The target is an AlpA family phage regulatory protein from Micromonospora.

Target sequence: MGEPEVPGPLVGPGEIMDMLGVSRSRFRQIILQPYFPRPFQILQAGAIWLRSDVEAYIRDYRRPKPPADEDEQG

Starting antibody Fv, numbered sequentially along each chain: VH: QVQLQESGGDLVKPGGSLRLSCAASGFTFSDYYMNWVRQAPGKGLEWLSSISDDGISTNYADSVKGRFTISRDNAKNSLYLQMNSLRAEDTAVYYCAREKDRRSRFPVILYWGQGTLVTVSS VL: QSALTQPPSASGSPGQSVTISCTGTSSNLGPYSLVSWYQQHPGKAPKLMIYENSKRPSGVPDRFSGSKSGNTASLTVSGLQAEDEADYFCSSLVTPYIYVFGGGTKLTVL

Computed backbone of the complex, before any changes:
């Protein structure tokens, strides 16, 4: 493991769907977009992300062409 | 200084198998996604496969999926590519490649090894 | 995943500017895709020249610039020098994990 610091807040699929305001179907599409952040870690139970990475994604992509369920972001 | 050194390239017959290795030094190997990229003689670059820093997540190009297996041994600072069912079109120089940053929203390959030549011929 | 399309060759005289194009589809080079460019001299490994459409890594001179519009990315080499004669490849991500490359463009300095 050998991690030099505790990671910041982590979020899973449920938290991200709430942050983006999207369905599970749309979430599965979003996480495959090349500009969606990679997970912090992938566990057998599922992937987890740094909250700050997801927030940066929202900040950078919140206006012109969000996924259909994300026009209220940001 | 980041160094990547591929080895294991050889002449093999169609249908054969070969295992490539890549020795990494000069950085914390276990912090980075690693990639294999090949280049047929006189041709362009083709991305083949990636593996996450902990080795759990792997991805493959359609051209090699089911025939090639990427793996890593973080204790040995080594990346591997097992190549099975080799075909003439697999003839290429194979590069081990590291991404620019250990955690980036926008990954990109920055460091490349020297390459190792695989020739698949009767 | 689809290949990215580049012209097979380009040329220019010393001191001039040359632009190399890289065209894809919405799935591999769309409005939000991030494109990288690599230079490769004969017998050498590729060298990253541009990433994230227009950023230069340390040590790459500012006469190399990148841009993207629609499904097409462009690499412009201004102030063309003899050492710029090389193959140039574009690359993009199609998922957070999967890269594709263009077929390459041989740049000749006349």
């Amino acid at each position: 493991m050998g991690e030099p610091e505790v990671p910041g807040p982590l979020v899973g699929p449920g938290e991200i769907m709430d942050m983006l305001g999207v369905s599970r179907s749309r979430f599965r599409q979003i996480i495959l977009q090349p500009y969606f952040p990679r997970p912090f870690q992938i566990l057998q139970a599922g992937a987890i992300w740094l909250r700050s990475d997801v927030e940066a994604y929202i900040r950078d992509y919140r206006r012109p062409k969000p996924p259909a369920d994300e026009d209220e972001q940001g | 200084q980041v160094q990547l050194q591929e080895s294991g390239g050889d002449l093999v017959k169609p249908g054969g198998s070969l295992r490539l290795s890549c020795a990494a030094s000069g950085f914390t190997f276990s912090d980075y996604y690693m990639n294999w990229v090949r280049q047929a003689p006189g041709k362009g670059l083709e991305w083949l496969s990636s593996i996450s820093d902990d080795g759990i997540s792997t991805n493959y190009a359609d051209s090699v999926k089911g025939r090639f297996t990427i793996s890593r041994d973080n204790a040995k600072n080594s990346l591997y590519l097992q190549m099975n069912s080799l075909r003439a079109e697999d003839t290429a120089v194979y590069y081990c490649a590291r991404e620019k940053d250990r955690r980036s929203r926008f990954p990109v390959i920055l460091y490349w090894g020297q390459g190792t030549l695989v020739t698949v011929s009767s | 995943q689809s290949a990215l399309t580049q012209p097979p060759s380009a040329s220019g005289s010393p001191g001039q500017s040359v632009t190399i194009s890289c065209t894809g589809t919405s799935s591999n080079l769309g409005p939000y895709s991030l494109v990288s460019w690599y230079q490769q001299h004969p017998g050498k490994a590729p060298k990253l020249m541009i990433y994230e459409n227009s950023k230069r890594p340390s040590g790459v001179p500012d006469r190399f610039s990148g841009s993207k519009s629609g499904n097409t990315a462009s690499l412009t080499v201004s102030g063309l020098q003899a050492e710029d004669e090389a193959d140039y490849f574009c690359s993009s991500l199609v998922t957070p994990y999967i890269y594709v490359f263009g077929g390459g463009t041989k740049l000749t300095v006349l």

All structures and outcomes here are computed predictions, not measurements.

The first mutant carried heavy-chain Asp101Pro, at a CDR-H3 position with no consistent target contact. It scored above the starting design and became the running best. The proline made no consistent contact either, but heavy-chain Arg105 gained a hydrogen bond to the target's Ala56 backbone, and light-chain Leu34 and Thr95 settled against target Tyr35 and Leu32, respectively. Proline restricts the backbone, so it may have helped by holding the loop in a suitable shape.

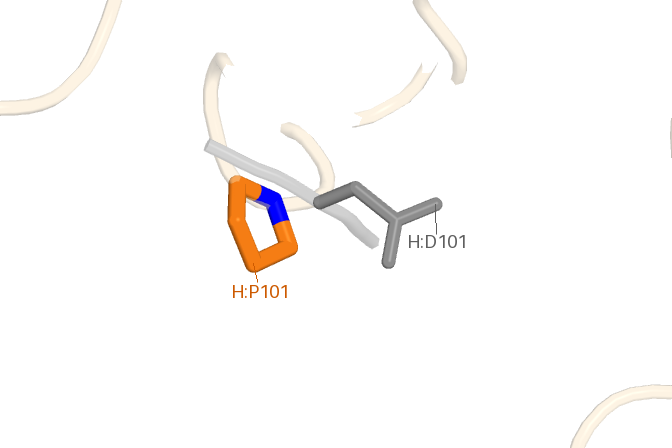
Heavy-chain Asp101Pro, with the old side chain gray and the new one orange; target residues, blue in these close-ups, are too distant to appear. Dashes in these pictures mark polar contacts in a single prediction; a bond that most other predictions lack is treated as absent in the text.

The next mutant combined heavy-chain Ile56Tyr/Phe106Asp with light-chain Pro96Gln. Ile56 had grazed target Ile42, and Phe106 had rested against Tyr35 and Tyr61. Pro96 had nestled against target Leu32, Gln33 and Pro34, its backbone hydrogen-bonding to Arg38. The mutant scored far below the running best, with no reliable binding mode. Putting a charge against aromatic rings and losing a snug proline were both plausible costs, but neither was tested alone.

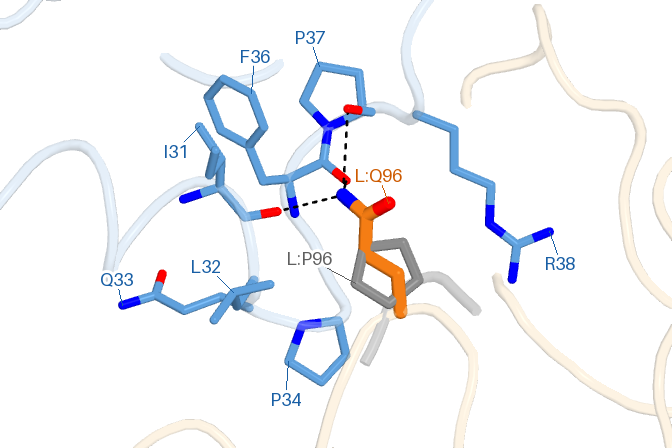
Light-chain Pro96Gln beside target residues Ile31 to Pro34 and Phe36 to Arg38.

Light-chain Thr95Ile changed a CDR-L3 residue that lay against target Leu32. This edit was expected to reduce affinity sharply, and the complex could not be modelled with confidence. Although isoleucine would seem a natural partner for leucine, the loop may have needed threonine's smaller size or its hydroxyl.

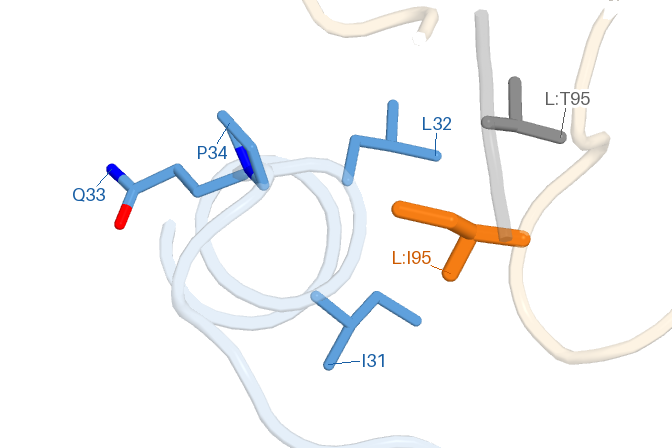
Light-chain Thr95Ile near target Ile31, Leu32, Gln33 and Pro34.

Heavy-chain Tyr33Arg was tried with light-chain Tyr32Trp/Val94Gly. Tyr33 had leaned on target Arg38, Tyr32 had met Tyr35 and Tyr61, and Val94 had skimmed Leu32 and Pro34. The score fell far below the running best, and the antibody's placement became uncertain. An arginine beside target Arg38 could have been repelled, though the larger ring or the more flexible glycine might also have contributed.

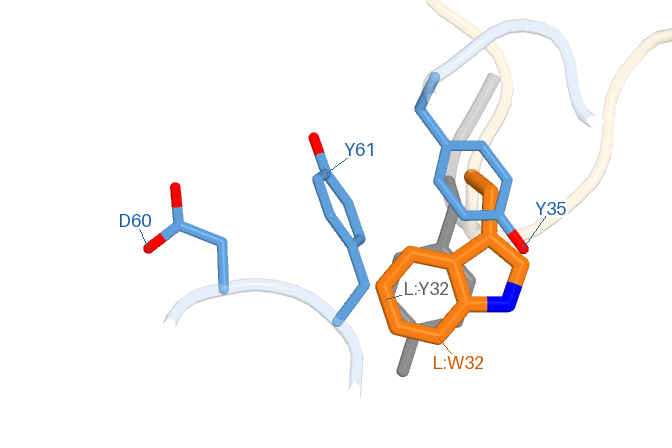
Light-chain Tyr32Trp laid onto the earlier pose, near target Tyr35, Asp60 and Tyr61.

Heavy-chain Arg102Pro/Arg105Asn came with light-chain Leu34Val. Arg102 had hydrogen-bonded to the target's Phe40 backbone, and Leu34 had touched Tyr35. Arg105 had contacted target Ala56 and formed a salt bridge with Asp60, while lying near the like-charged Arg59. A large reduction in affinity was expected, and no dependable complex emerged. Neither proline nor asparagine has arginine's reach or charge, which may have mattered, but the effects could not be separated.

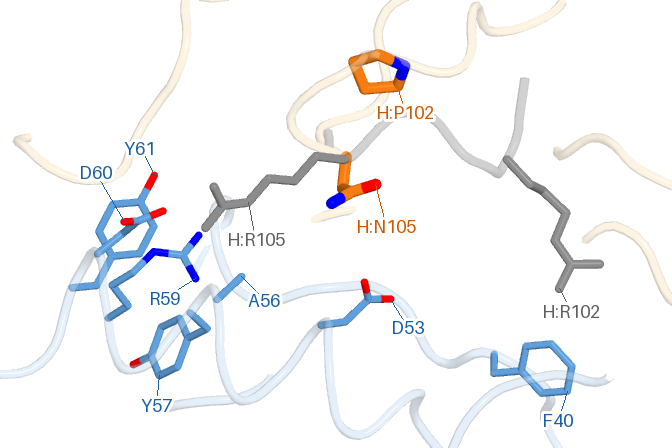
Heavy-chain Arg102Pro/Arg105Asn laid onto the earlier pose, with target residues including Phe40, Ala56, Arg59 and Asp60.

Heavy-chain Glu99Gly replaced the CDR-H3 residue that formed a salt bridge with target Arg38. The mutant scored far below the running best and had no trustworthy pose. Glycine has no side chain to balance the arginine's charge, so this single edit suggested that the salt bridge anchored the interface.

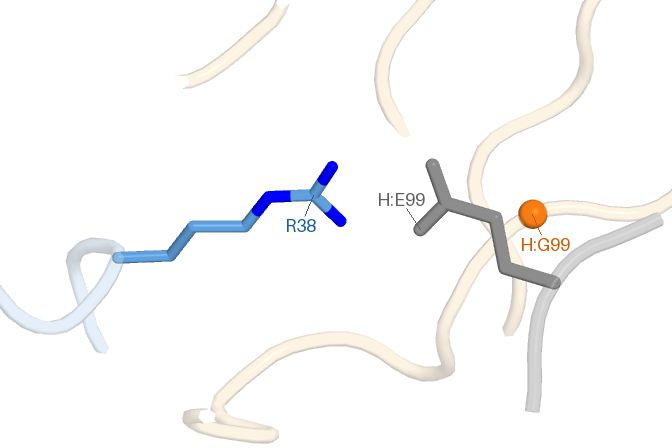
Heavy-chain Glu99Gly laid onto the earlier pose, beside target Arg38.

Light-chain Val94Ile added a carbon to a side chain that only brushed target Leu32 and Pro34. It scored about level with the running best and was not carried forward. Isoleucine made the same glancing contacts, while neighboring Thr95 lost touch with target Leu32. The position appeared peripheral enough to accept a little extra bulk without benefiting from it.

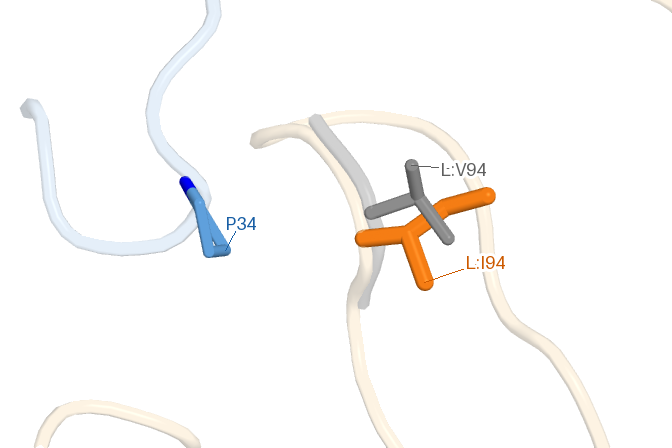
Light-chain Val94Ile beside target Pro34.

Heavy-chain Pro101Asp restored the original residue at that noncontacting position, alongside light-chain Tyr32Arg/Pro96Lys. Tyr32 had packed against target Tyr35 and Tyr61, and Pro96 against Leu32 through Pro34, with its backbone bonded to Arg38. The combination was expected to reduce affinity greatly. Arg32 hydrogen-bonded to target Tyr35 and the Tyr61 backbone, and Lys96 to the Gln33 backbone, but the pose shifted. Lys96 lacked the proline's close fit and its bond to Arg38, and heavy-chain Arg105 moved from target Ala56 to Pro37, Arg38 and Asp53. The new hydrogen bonds apparently could not repay the loss of the two prolines or the tyrosine.

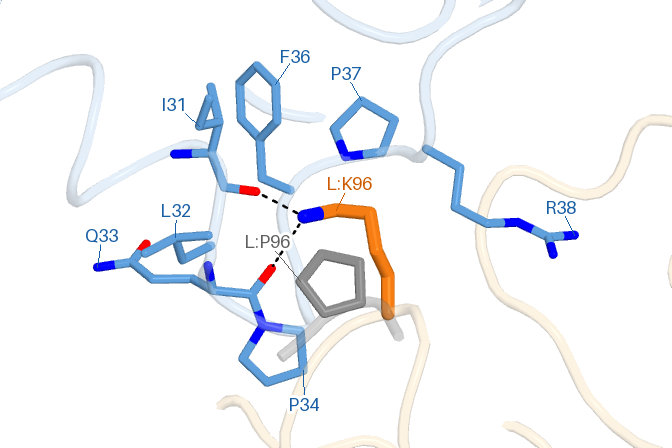
Light-chain Pro96Lys among target residues including Leu32, Gln33, Pro34 and Arg38.

Heavy-chain Glu99Lys reversed the charge of the residue paired with target Arg38. It scored far below the running best, again without a credible binding mode. Lysine is long like glutamate but would repel the arginine. Together with the glycine result, this pointed to a need for negative charge here.

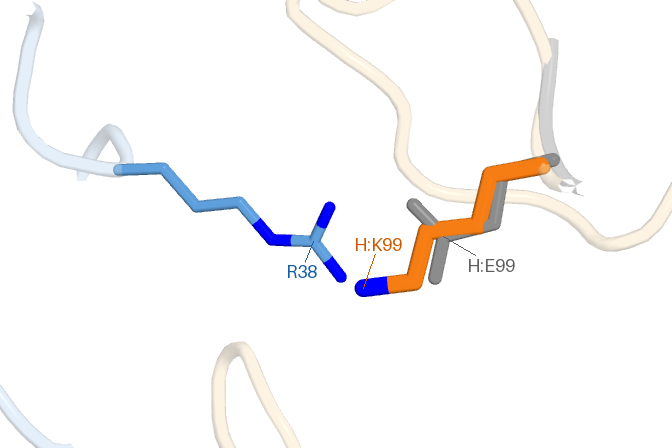
Heavy-chain Glu99Lys laid onto the earlier pose, beside target Arg38.

Heavy-chain Asp54Asn altered a CDR-H2 residue that had made only faint contact with target Ile42. The edit was expected to enhance affinity, and the mutant became the running best. Asn54 hydrogen-bonded to target Gln41 and the Ile42 backbone, while heavy-chain Ile56 now lay along Ile42, Leu43 and Gln44. Asparagine keeps aspartate's shape but is neutral and can donate hydrogen bonds, which probably let the loop approach this target strand more closely.

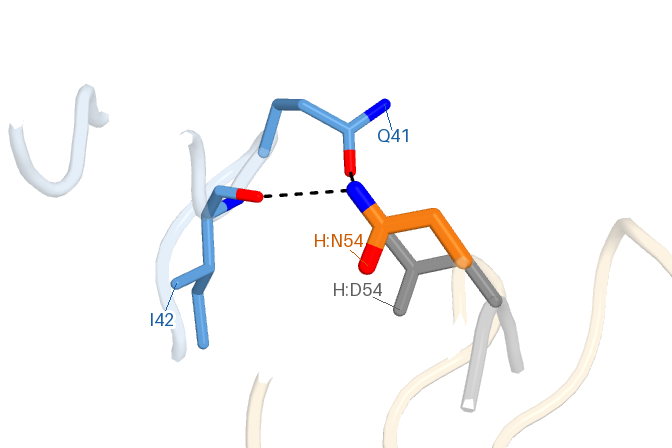
Heavy-chain Asp54Asn beside target Gln41 and Ile42.

Heavy-chain Ile56Gly/Arg102Lys/Phe106Leu followed. Ile56 had covered target Ile42 through Gln44, Arg102 had touched Phe40 and hydrogen-bonded to the Pro39 and Phe40 backbone, and Phe106 had met Tyr35. This mutant scored far below the running best. Leu106 still reached Tyr35, but Gly56 scarcely met Ile42 and Lys102 had no lasting contact. The Asn54 bond to target Gln41, the Ser57 contact with Ile42 and the Arg105 bond to Ala56 also disappeared. Removing the isoleucine may have loosened CDR-H2 from the strand, although no edit was isolated.

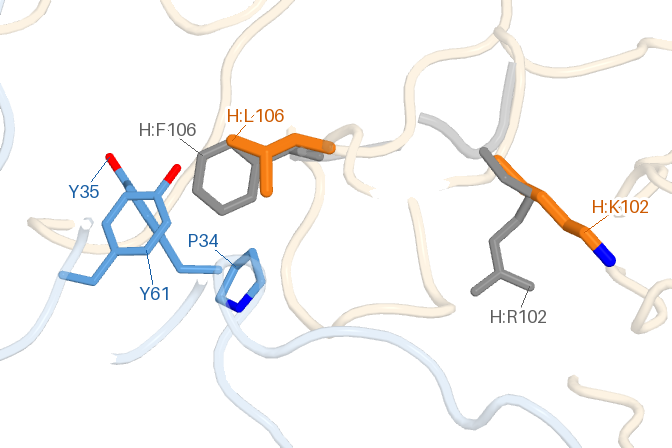
Heavy-chain Arg102Lys/Phe106Leu, with the old binder laid onto the new pose, near target Pro34, Tyr35 and Tyr61.

Light-chain Leu93Ile moved the branch point of a CDR-L3 side chain that lightly touched target Pro34. A steep reduction in affinity was expected. Ile93 made fuller contact with Pro34, but light-chain Pro96 lost its own contact there, and heavy-chain Arg105 lost its bond to target Ala56. Branching nearer the backbone may have nudged the loop, though these small changes did not fully explain so large an effect.

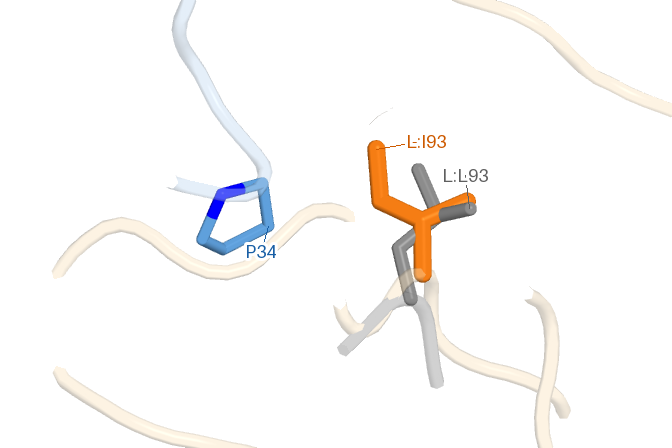
Light-chain Leu93Ile beside target Pro34.

Heavy-chain Tyr33Leu/Ser57Thr/Glu99Asp changed two partners of target Arg38, Tyr33 and Glu99, along with the serine touching Ile42. The mutant scored far below the running best, and its pose was unresolved. Aspartate kept the charge but shortened the reach, and leucine offered no aromatic face to the arginine. Either could have weakened that site, and a cost from threonine could not be excluded.

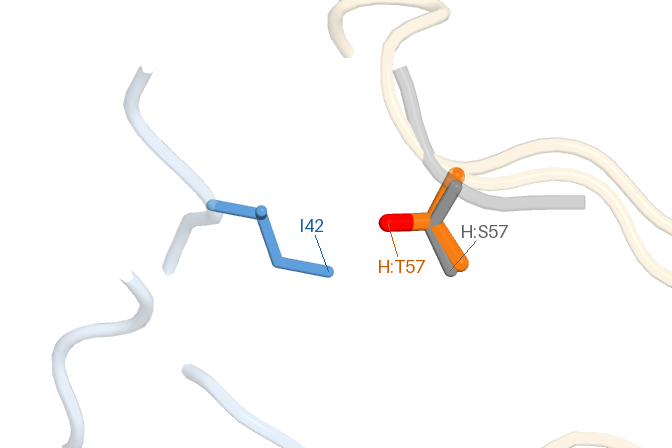
Heavy-chain Ser57Thr beside target Ile42.

Heavy-chain Arg102Lys was next combined with light-chain Tyr32His/Leu34Val. Arg102 had bonded to the target backbone at Pro39 and Phe40, Tyr32 had contacted Tyr35 and Tyr61, and Leu34 had touched Tyr35. The mutant scored above the running best and replaced it. Lys102 kept the Phe40 backbone bond, His32 retained both tyrosine contacts, and Val34 drew clear of the target. Heavy-chain Asp53 gained a hydrogen bond to target Gln41, while Arg105 traded its Ala56 bond and Asp60 salt bridge for a bond to the Tyr35 backbone. The smaller side chains may have let the loops settle better, but no single edit could be credited. Arg102Lys and Leu34Val had both appeared in poorly scoring mutants, showing how little a combined result says about each part.

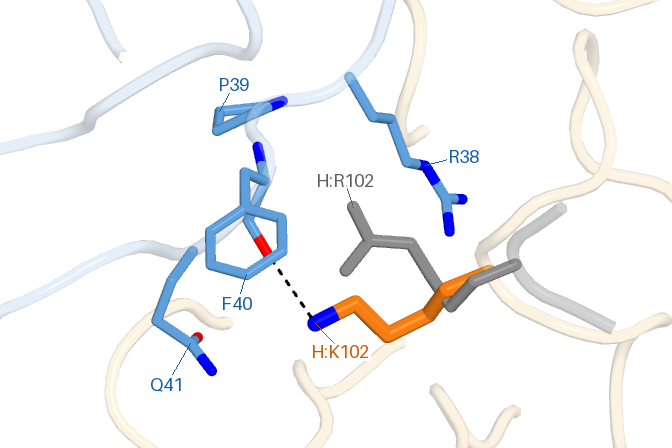
Heavy-chain Arg102Lys beside target Arg38, Pro39, Phe40 and Gln41.

Heavy-chain Pro107Ala changed a CDR-H3 residue seated against target Arg38. It was expected to reduce affinity. Alanine hardly reached the arginine, and the new Asp53 and Arg105 hydrogen bonds were lost, although Arg105 regained its salt bridge with target Asp60. The proline probably supplied both contact surface and loop rigidity.

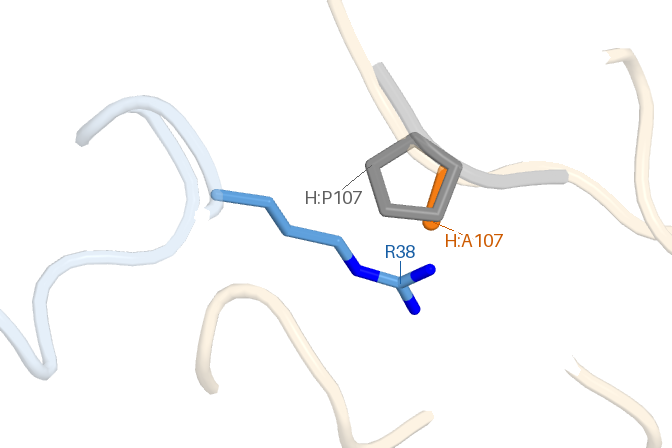
Heavy-chain Pro107Ala beside target Arg38.

Light-chain Tyr97Phe removed the hydroxyl from a ring lying against target Arg38 and Pro39. Predicted affinity was essentially unchanged, and the edit was not kept. Phe97 preserved both contacts and also touched Ile42, while heavy-chain Arg105 exchanged its Tyr35 bond for the Asp60 salt bridge. The hydroxyl therefore seemed dispensable.

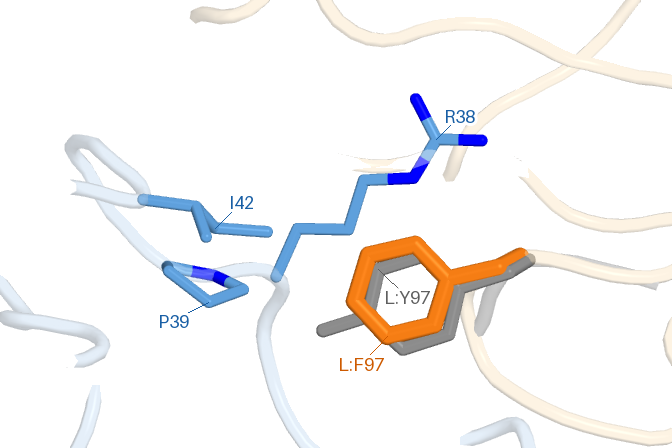
Light-chain Tyr97Phe beside target Arg38, Pro39 and Ile42.

The best design overall carried heavy-chain Asp54Asn/Asp101Pro/Arg102Lys and light-chain Tyr32His/Leu34Val. It scored far above the start, with a confidently predicted interface.

Final design: VH: QVQLQESGGDLVKPGGSLRLSCAASGFTFSDYYMNWVRQAPGKGLEWLSSISDNGISTNYADSVKGRFTISRDNAKNSLYLQMNSLRAEDTAVYYCAREKPKRSRFPVILYWGQGTLVTVSS VL: QSALTQPPSASGSPGQSVTISCTGTSSNLGPHSVVSWYQQHPGKAPKLMIYENSKRPSGVPDRFSGSKSGNTASLTVSGLQAEDEADYFCSSLVTPYIYVFGGGTKLTVL

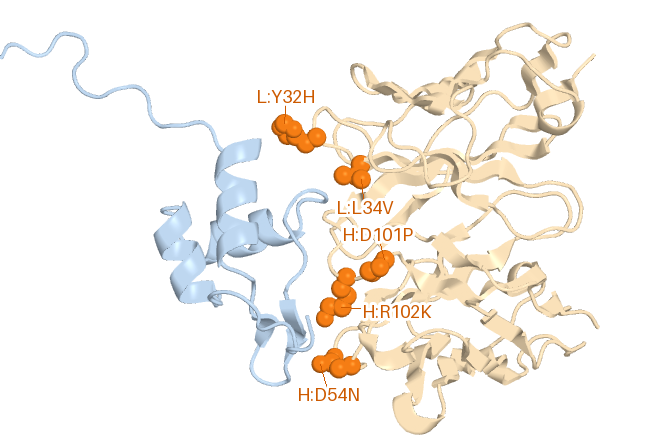
The final complex, with the target pale blue, the binder pale orange and the changed side chains as orange spheres.

The predictions favored a binder that surrounded target Arg38, with a glutamate at heavy-chain 99 and rings at heavy-chain 33 and 107 and light-chain 97, where tyrosine and phenylalanine served equally. Along the target's Phe40 to Leu43 strand, they favored a neutral hydrogen-bonding amide at heavy-chain 54, supported by Asp53, hydrophobic Ile56 and a long basic side chain at 102. Target Tyr35 was met by heavy-chain Phe106 and light-chain His32, which also reached Tyr61, and the Leu32 to Pro34 stretch by light-chain Thr95 and Pro96. Behind these contacts, proline was preferred over aspartate at heavy-chain 101.

The clearest changes to avoid were removing or reversing the charge at heavy-chain 99, trimming Pro107 to alanine, and placing isoleucine at light-chain 93 or 95. Replacements of heavy-chain Tyr33, Ile56, Arg105 and Phe106 and light-chain Pro96 also fared poorly, but only in combinations, so the predicted need for those residues was less certain.